Scientist: The target is bacterial ferrous iron transport protein A: MQKPCQSETCNVCQSPSTCALNTLGIGCRGNVVSVSGDSEVRRRLLEMGFCNGATVEVIRRAPLGDPIEFRLRGYHLSLRGEQAKHVTIAQT

The starting nanobody, numbered sequentially along its chain, is: QLQLVESGGGLVQAGGSMRLSCAASRNIGNLAVGWHRQAPGKQRELVAKIIDDITAYSDSVKGRFTISRDNTKNTVYLQMNSLKVEDTAVYYCAARDTGRGETYWGQGTQVTVSS

Structure prediction before any mutation:
Amino acid sequence: MQKPCQSETCNVCQSPSTCALNTLGIGCRGNVVSVSGDSEVRRRLLEMGFCNGATVEVIRRAPLGDPIEFRLRGYHLSLRGEQAKHVTIAQT
Amino acid sequence: QLQLVESGGGLVQAGGSMRLSCAASRNIGNLAVGWHRQAPGKQRELVAKIIDDITAYSDSVKGRFTISRDNTKNTVYLQMNSLKVEDTAVYYCAARDTGRGETYWGQGTQVTVSS
């Protein structure tokens, strides 16, 4: 019943131990490893819950590829790819 | 010190819409601002929050509620559509200061959804 991560974007995350959140395929999940970017970018993402160890799931992408909807700790949020690229994910 | 005042609550029929406002006593453009609610006999739960252009919604309201902000008025809004009896609660505005992480709460506004 699990989403088929390998069938869409898993080549991006299969070999490396980590990848950027904006590259994760629809239905795939990962654990937050770190958040990069300047202090304001990091503050915003951490405040929204992208803390080390948090589980995030990609729900959908808008037709133009932006924004991307994620599920995190029981709530849904949308990030632009430019924002999501700052979140490093370890595959689960 | 930051003061938050909620308004816009009241009685509404199921399926209806209502907009809540949270007016802040000073500029809140750099704060994480959110709406929480507490129904009788239940624990307070997050409904929605916003920081800059990033918004988040609980599973129970996703697709029905929209949080937005007007920085020129130091005000955050919660647009509630397709209201259900289960949405009946006291709604609280909260803002978190990025400095020490201190959270400021409003006194709440009652929303009652009748069937």

All structures and binding outcomes here are computed, not measured.

The first step is N30->Y + R96->H. The binder's N30 makes a backbone hydrogen bond to target R43, and its R96 forms a salt bridge with target E47. I claim this variant binds better than the start. Agree or disagree?

Colleague: Disagree; it is predicted to bind worse. No reliable complex emerges, so losing the salt bridge is only a plausible cause.

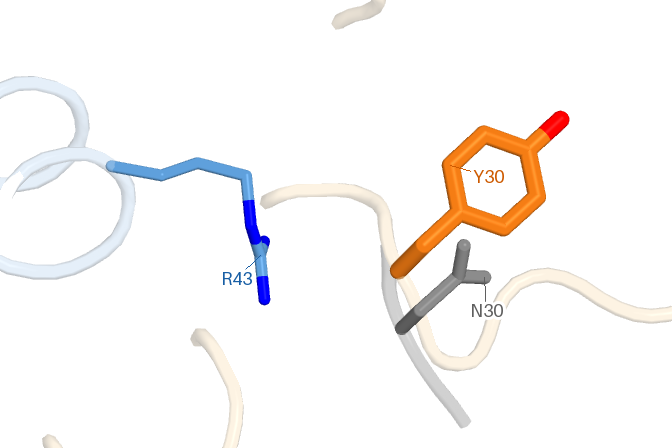
N30->Y beside target R43, with the old side chain gray, the new one orange and target residues blue. These views use one predicted model apiece and draw its polar contacts as dashes; the discussion ignores those that don't recur across predictions.

Scientist: Binder D53 pairs with target R80 and hydrogen-bonds to Q83, while I54 rests against the target's M48, L79 and Q83. Is D53->Q + I54->S good or bad for binding?

Colleague: Very bad, by prediction, and the binder's placement is uncertain. A charge and a hydrophobic side chain disappear together, and either could matter.

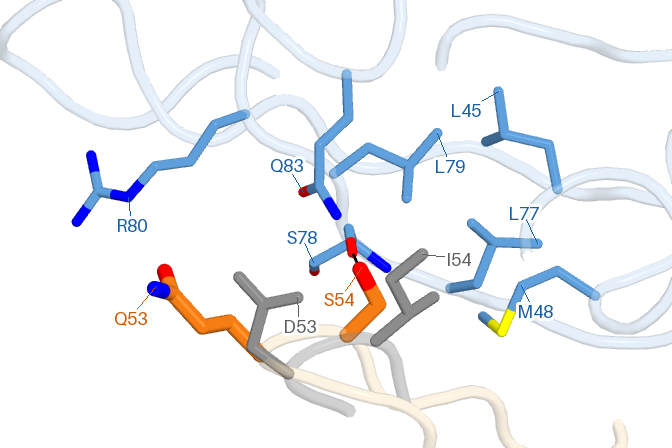
D53->Q + I54->S with target residues including M48, L79, R80 and Q83.

Scientist: True or false: I54->P, changing only that hydrophobic contact, binds less tightly than the start.

Colleague: True, predicted binding is far weaker, with no trustworthy structure. Proline probably fills the space poorly and may distort the backbone.

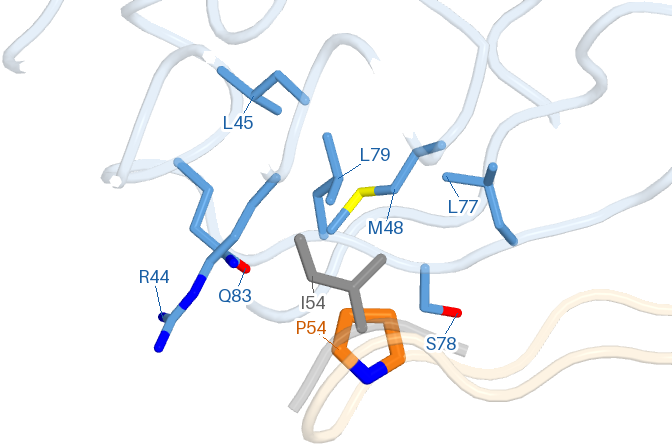
I54->P with target residues including M48, L79 and Q83.

Scientist: R96->Y + T98->S alters the binder's contacts with target E47 and R43, respectively. Would you agree it binds better?

Colleague: No, it is expected to bind worse. The geometry is unresolved, but tyrosine cannot supply arginine's positive charge, and serine offers less surface than threonine.

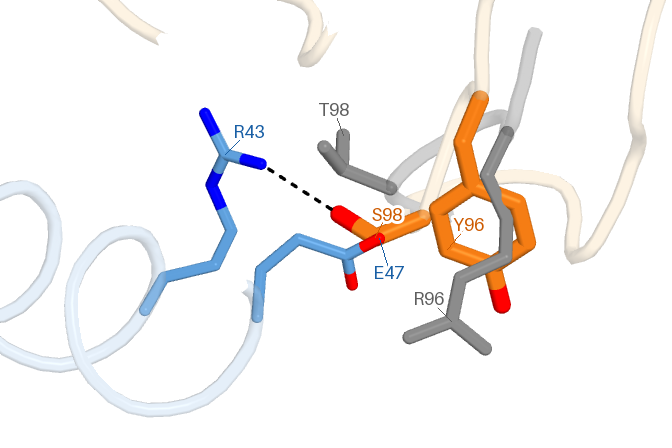
R96->Y + T98->S near target R43 and E47.

Scientist: Binder A56 touches target Y75. Good or bad: A56->L?

Colleague: Good, in the prediction, and it becomes the current lead. Leucine reaches target M48 as well as Y75, probably burying more hydrophobic surface. Elsewhere, binder K49 gains a salt bridge to target E47, and binder S58 meets Y75.

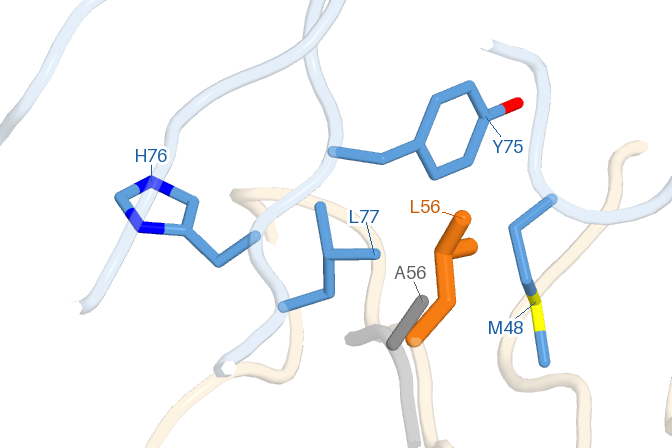
A56->L with target M48, Y75, H76 and L77.

Scientist: Binder T55 grazes target H76, L77 and S78, and binder S58 lies against target Y75. True or false: T55->I + S58->Q weakens binding.

Colleague: False; modelled binding tightens, making this the current lead. Q58 keeps the Y75 contact, and I55 adds only a faint touch on target M48, so the contacts explain little.

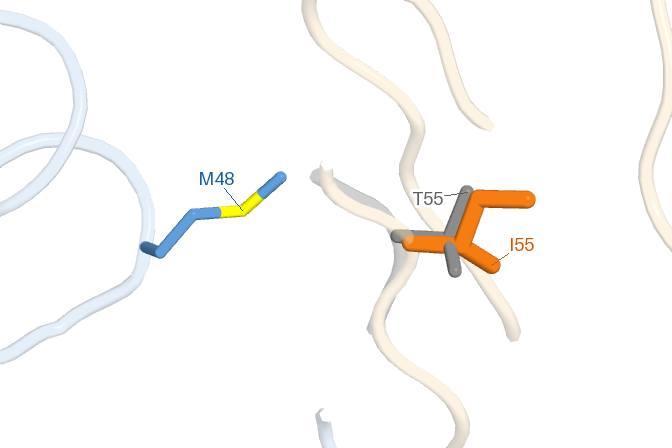
T55->I beside target M48.

Scientist: I55->T puts threonine back at that glancing contact, keeping Q58. Suppose I claim it beats the current lead.

Colleague: I disagree; predicted binding is worse. Threonine skims the same target residues, and binder I54 gains contact with target Q83. Isoleucine is favored at 55, though the contacts don't show why.

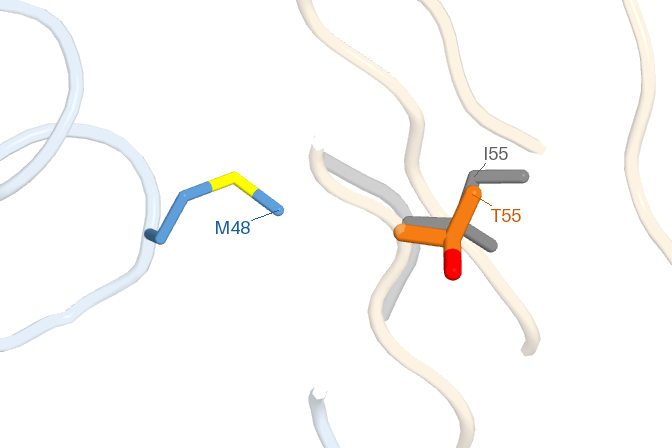
I55->T beside target M48.

Scientist: In the current lead, I51 sits against target R44 and M48, and Q58 against target Y75. Is I51->L + Q58->S good or bad?

Colleague: Good for predicted binding, and both replacements enter the current lead. L51 also reaches target E47, while S58 still meets Y75. Leucine's shape may fit this helix better, but the two effects aren't separated.

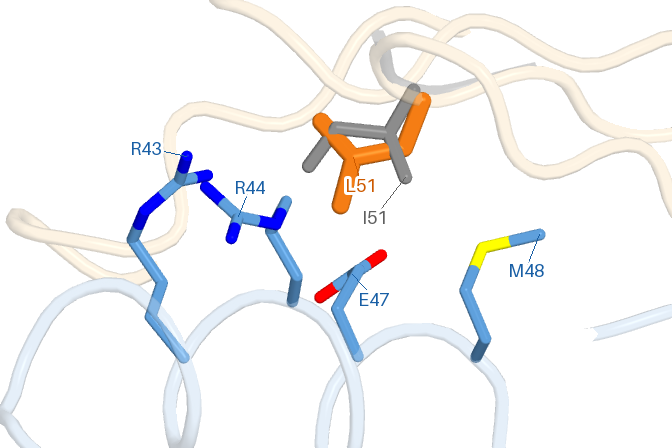
I51->L with target R43, R44, E47 and M48.

Scientist: Binder A32 touches target E47, and I55 brushes target M48 and H76 through S78. True or false: A32->V + I55->T binds less tightly.

Colleague: True, as modelled. Both positions keep their contacts, but binder K49 loses its salt bridge to E47. Either replacement could contribute.

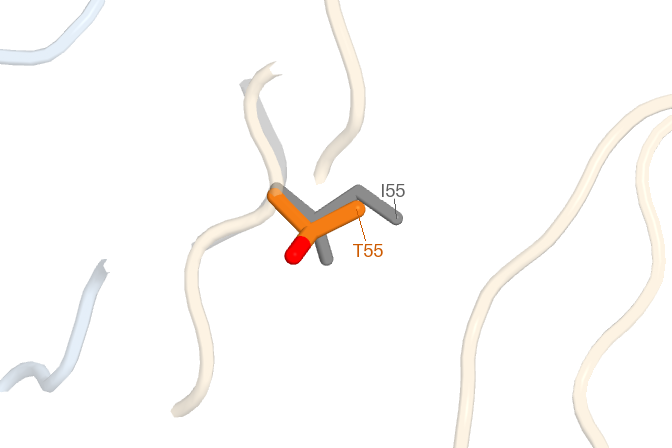
I55->T, with no target residue close enough to be drawn.

Scientist: Binder K49 and R96 both form salt bridges with target E47. K49 also hydrogen-bonds to E47's backbone and leans on target M48. My claim is that K49->I + R96->K improves binding. Agreed?

Colleague: No, computed binding is far worse, with no dependable arrangement. Position 96 stays positive but shortens, and isoleucine cannot make K49's polar contacts, which may be the costlier change.

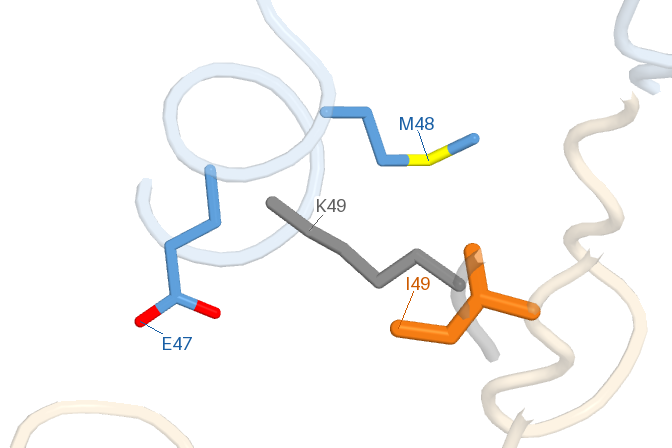
K49->I beside target E47 and M48.

Scientist: Binder L56 spans target M48 and Y75. Is L56->A good or bad?

Colleague: Bad, according to the prediction. Alanine retains only Y75, and binder S58 loses its contact there. That supports the idea that leucine's reach matters.

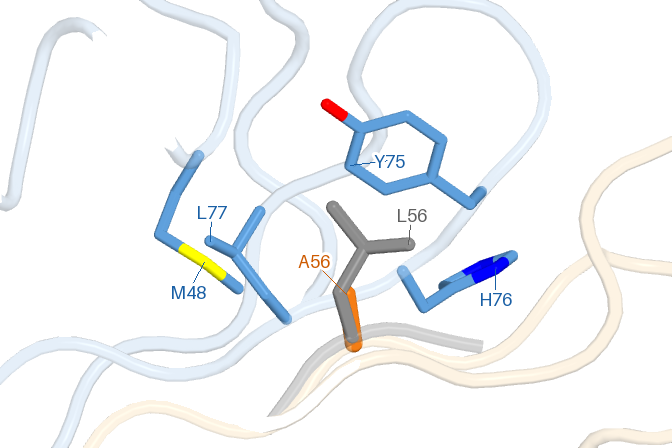
L56->A with target M48, Y75, H76 and L77.

Scientist: Binder A32 meets target E47, and L51 covers target R44, E47 and M48. True or false: A32->V + L51->I loosens binding.

Colleague: True, and the predicted loss is large. V32 still touches E47, but I51 doesn't, and binder K49's salt bridge disappears. A poorer fit around E47 seems likely.

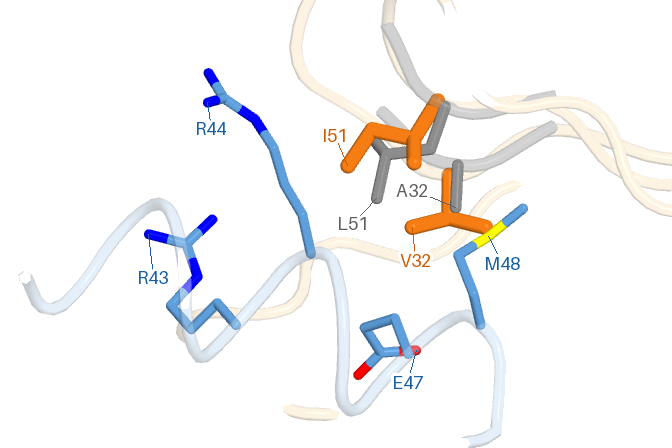
A32->V + L51->I with target R43, R44, E47 and M48.

Scientist: L51->I + Y57->L changes that same helix contact along with binder Y57, whose backbone hydrogen-bonds to that of target H76. I say it binds better. Agree or disagree?

Colleague: Disagree; it is modelled as worse. L57 preserves the backbone bond, and binder L46 gains one to target Y75. I51 again misses target E47, which may contribute.

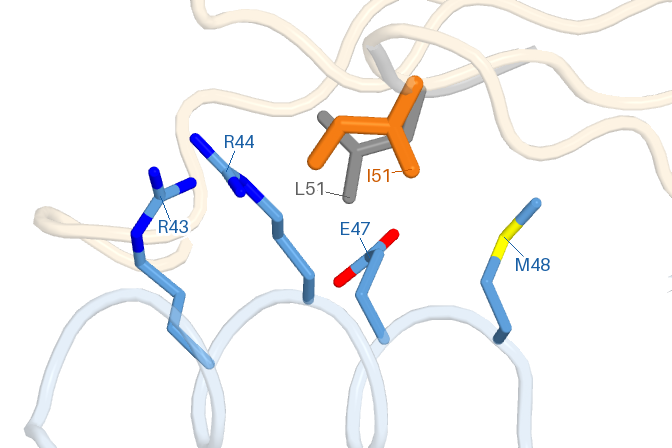
L51->I with target R43, R44, E47 and M48.

Scientist: What about A32->V alone, where alanine touches target E47? Good or bad?

Colleague: Very bad for predicted binding. Valine keeps the contact, but binder K49 loses its salt bridge to E47. The extra bulk probably disturbs that pairing.

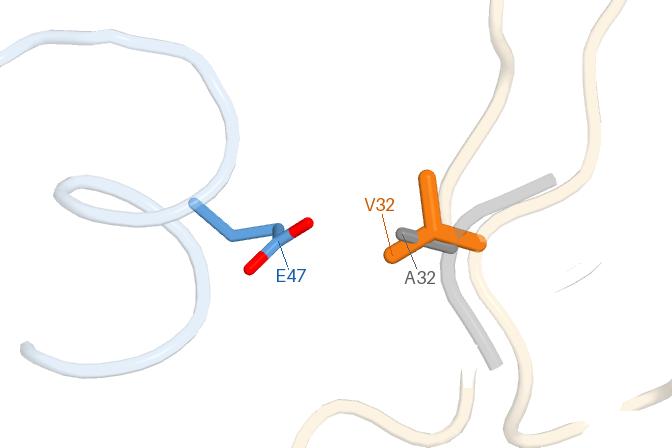
A32->V beside target E47.

Scientist: True or false: A32->V + Y57->L, at the contacts with target E47 and H76, binds less tightly than the current lead.

Colleague: True, expected binding is weaker. The backbone bond survives, and K49's salt bridge is lost again. The contacts don't explain why both this pair and A32->V + I55->T suffer less than valine alone.

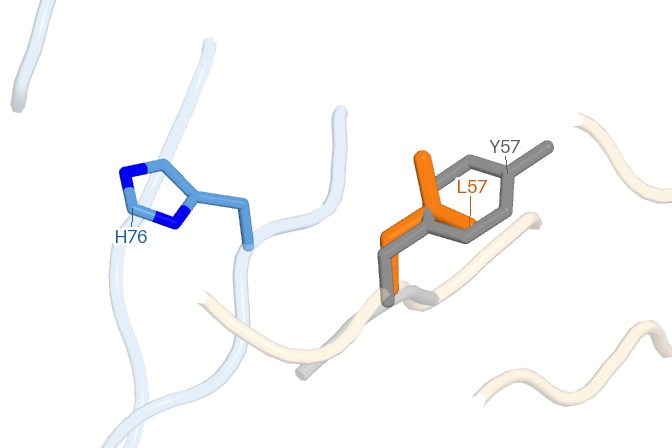
Y57->L beside target H76.

Scientist: Binder N30 now only skims target R43, while Y57 holds its backbone bond to target H76. Would you agree that N30->D + Y57->P makes a better binder?

Colleague: No, it is predicted to be much worse, and cannot be placed reliably. Proline lacks an amide hydrogen and may break the backbone pairing, though aspartate's share is unknown.

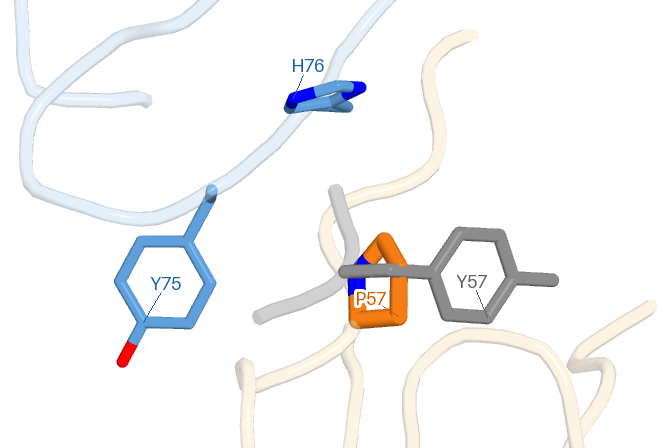
Y57->P beside target Y75 and H76.

Scientist: Binder K49 engages target E47 and M48, and S58 touches target Y75. Good or bad: K49->E + S58->Y?

Colleague: Very bad, as computed, with no credible complex to inspect. Glutamate would probably repel E47, and tyrosine might crowd Y75.

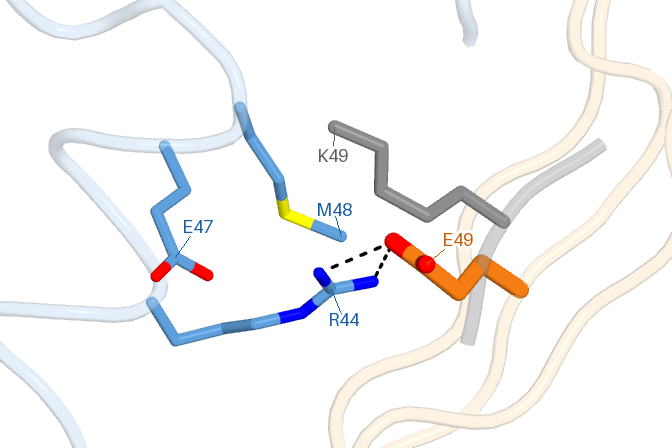
K49->E with target R44, E47 and M48.

Scientist: K49->N + L56->V changes that lysine and the leucine spanning target M48 and Y75. True or false: it binds less tightly.

Colleague: True, predicted binding drops sharply. The new contacts are uncertain, but both side chains shorten and the charge goes, so they may no longer hold their partners.

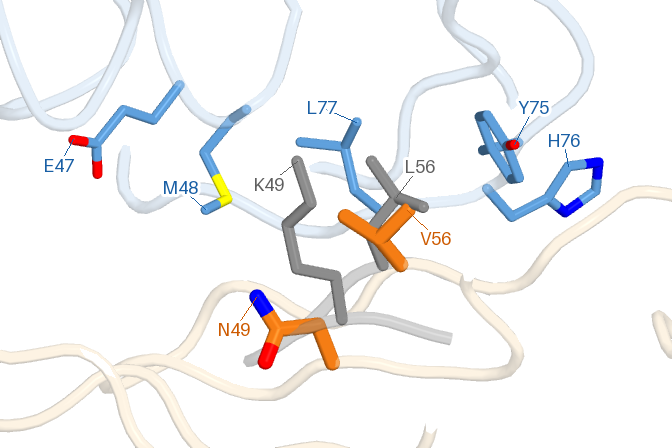
K49->N + L56->V with target residues including E47, M48 and Y75.

Scientist: Which design ranks best overall?

Colleague: The current lead, carrying I51->L + T55->I + A56->L. It is predicted to bind far better than the start, with moderate confidence in its interface. Its sequence is: QLQLVESGGGLVQAGGSMRLSCAASRNIGNLAVGWHRQAPGKQRELVAKILDDIILYSDSVKGRFTISRDNTKNTVYLQMNSLKVEDTAVYYCAARDTGRGETYWGQGTQVTVSS

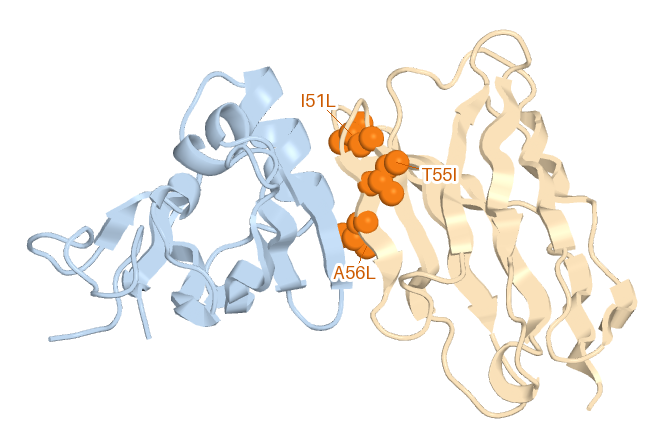
The whole final complex, with the target pale blue, the binder pale orange and side chains that differ from the start as orange spheres.

Scientist: So what does this target want from a binder?

Colleague: The predictions favor a hydrophobic CDR2 surface, with L51, I54 and L56 around target M48, and L56 extending to target Y75. Isoleucine also beats threonine at binder position 55, for unclear reasons.

Around that patch they favor complementary charges: binder K49 and R96 for target E47, and binder D53 for target R80. Binder D52, D59 and K62 pair with target R44, R71 and E69, respectively, although no replacement tests them. Binder position 57 needs a backbone able to pair with target H76.

The clearest things to avoid in the binder are valine in place of the small A32, proline at 54 and alanine at 56. Losing the positive charge at 49 or 96, or placing proline at 57, also looks unfavorable, though that evidence comes only from paired replacements.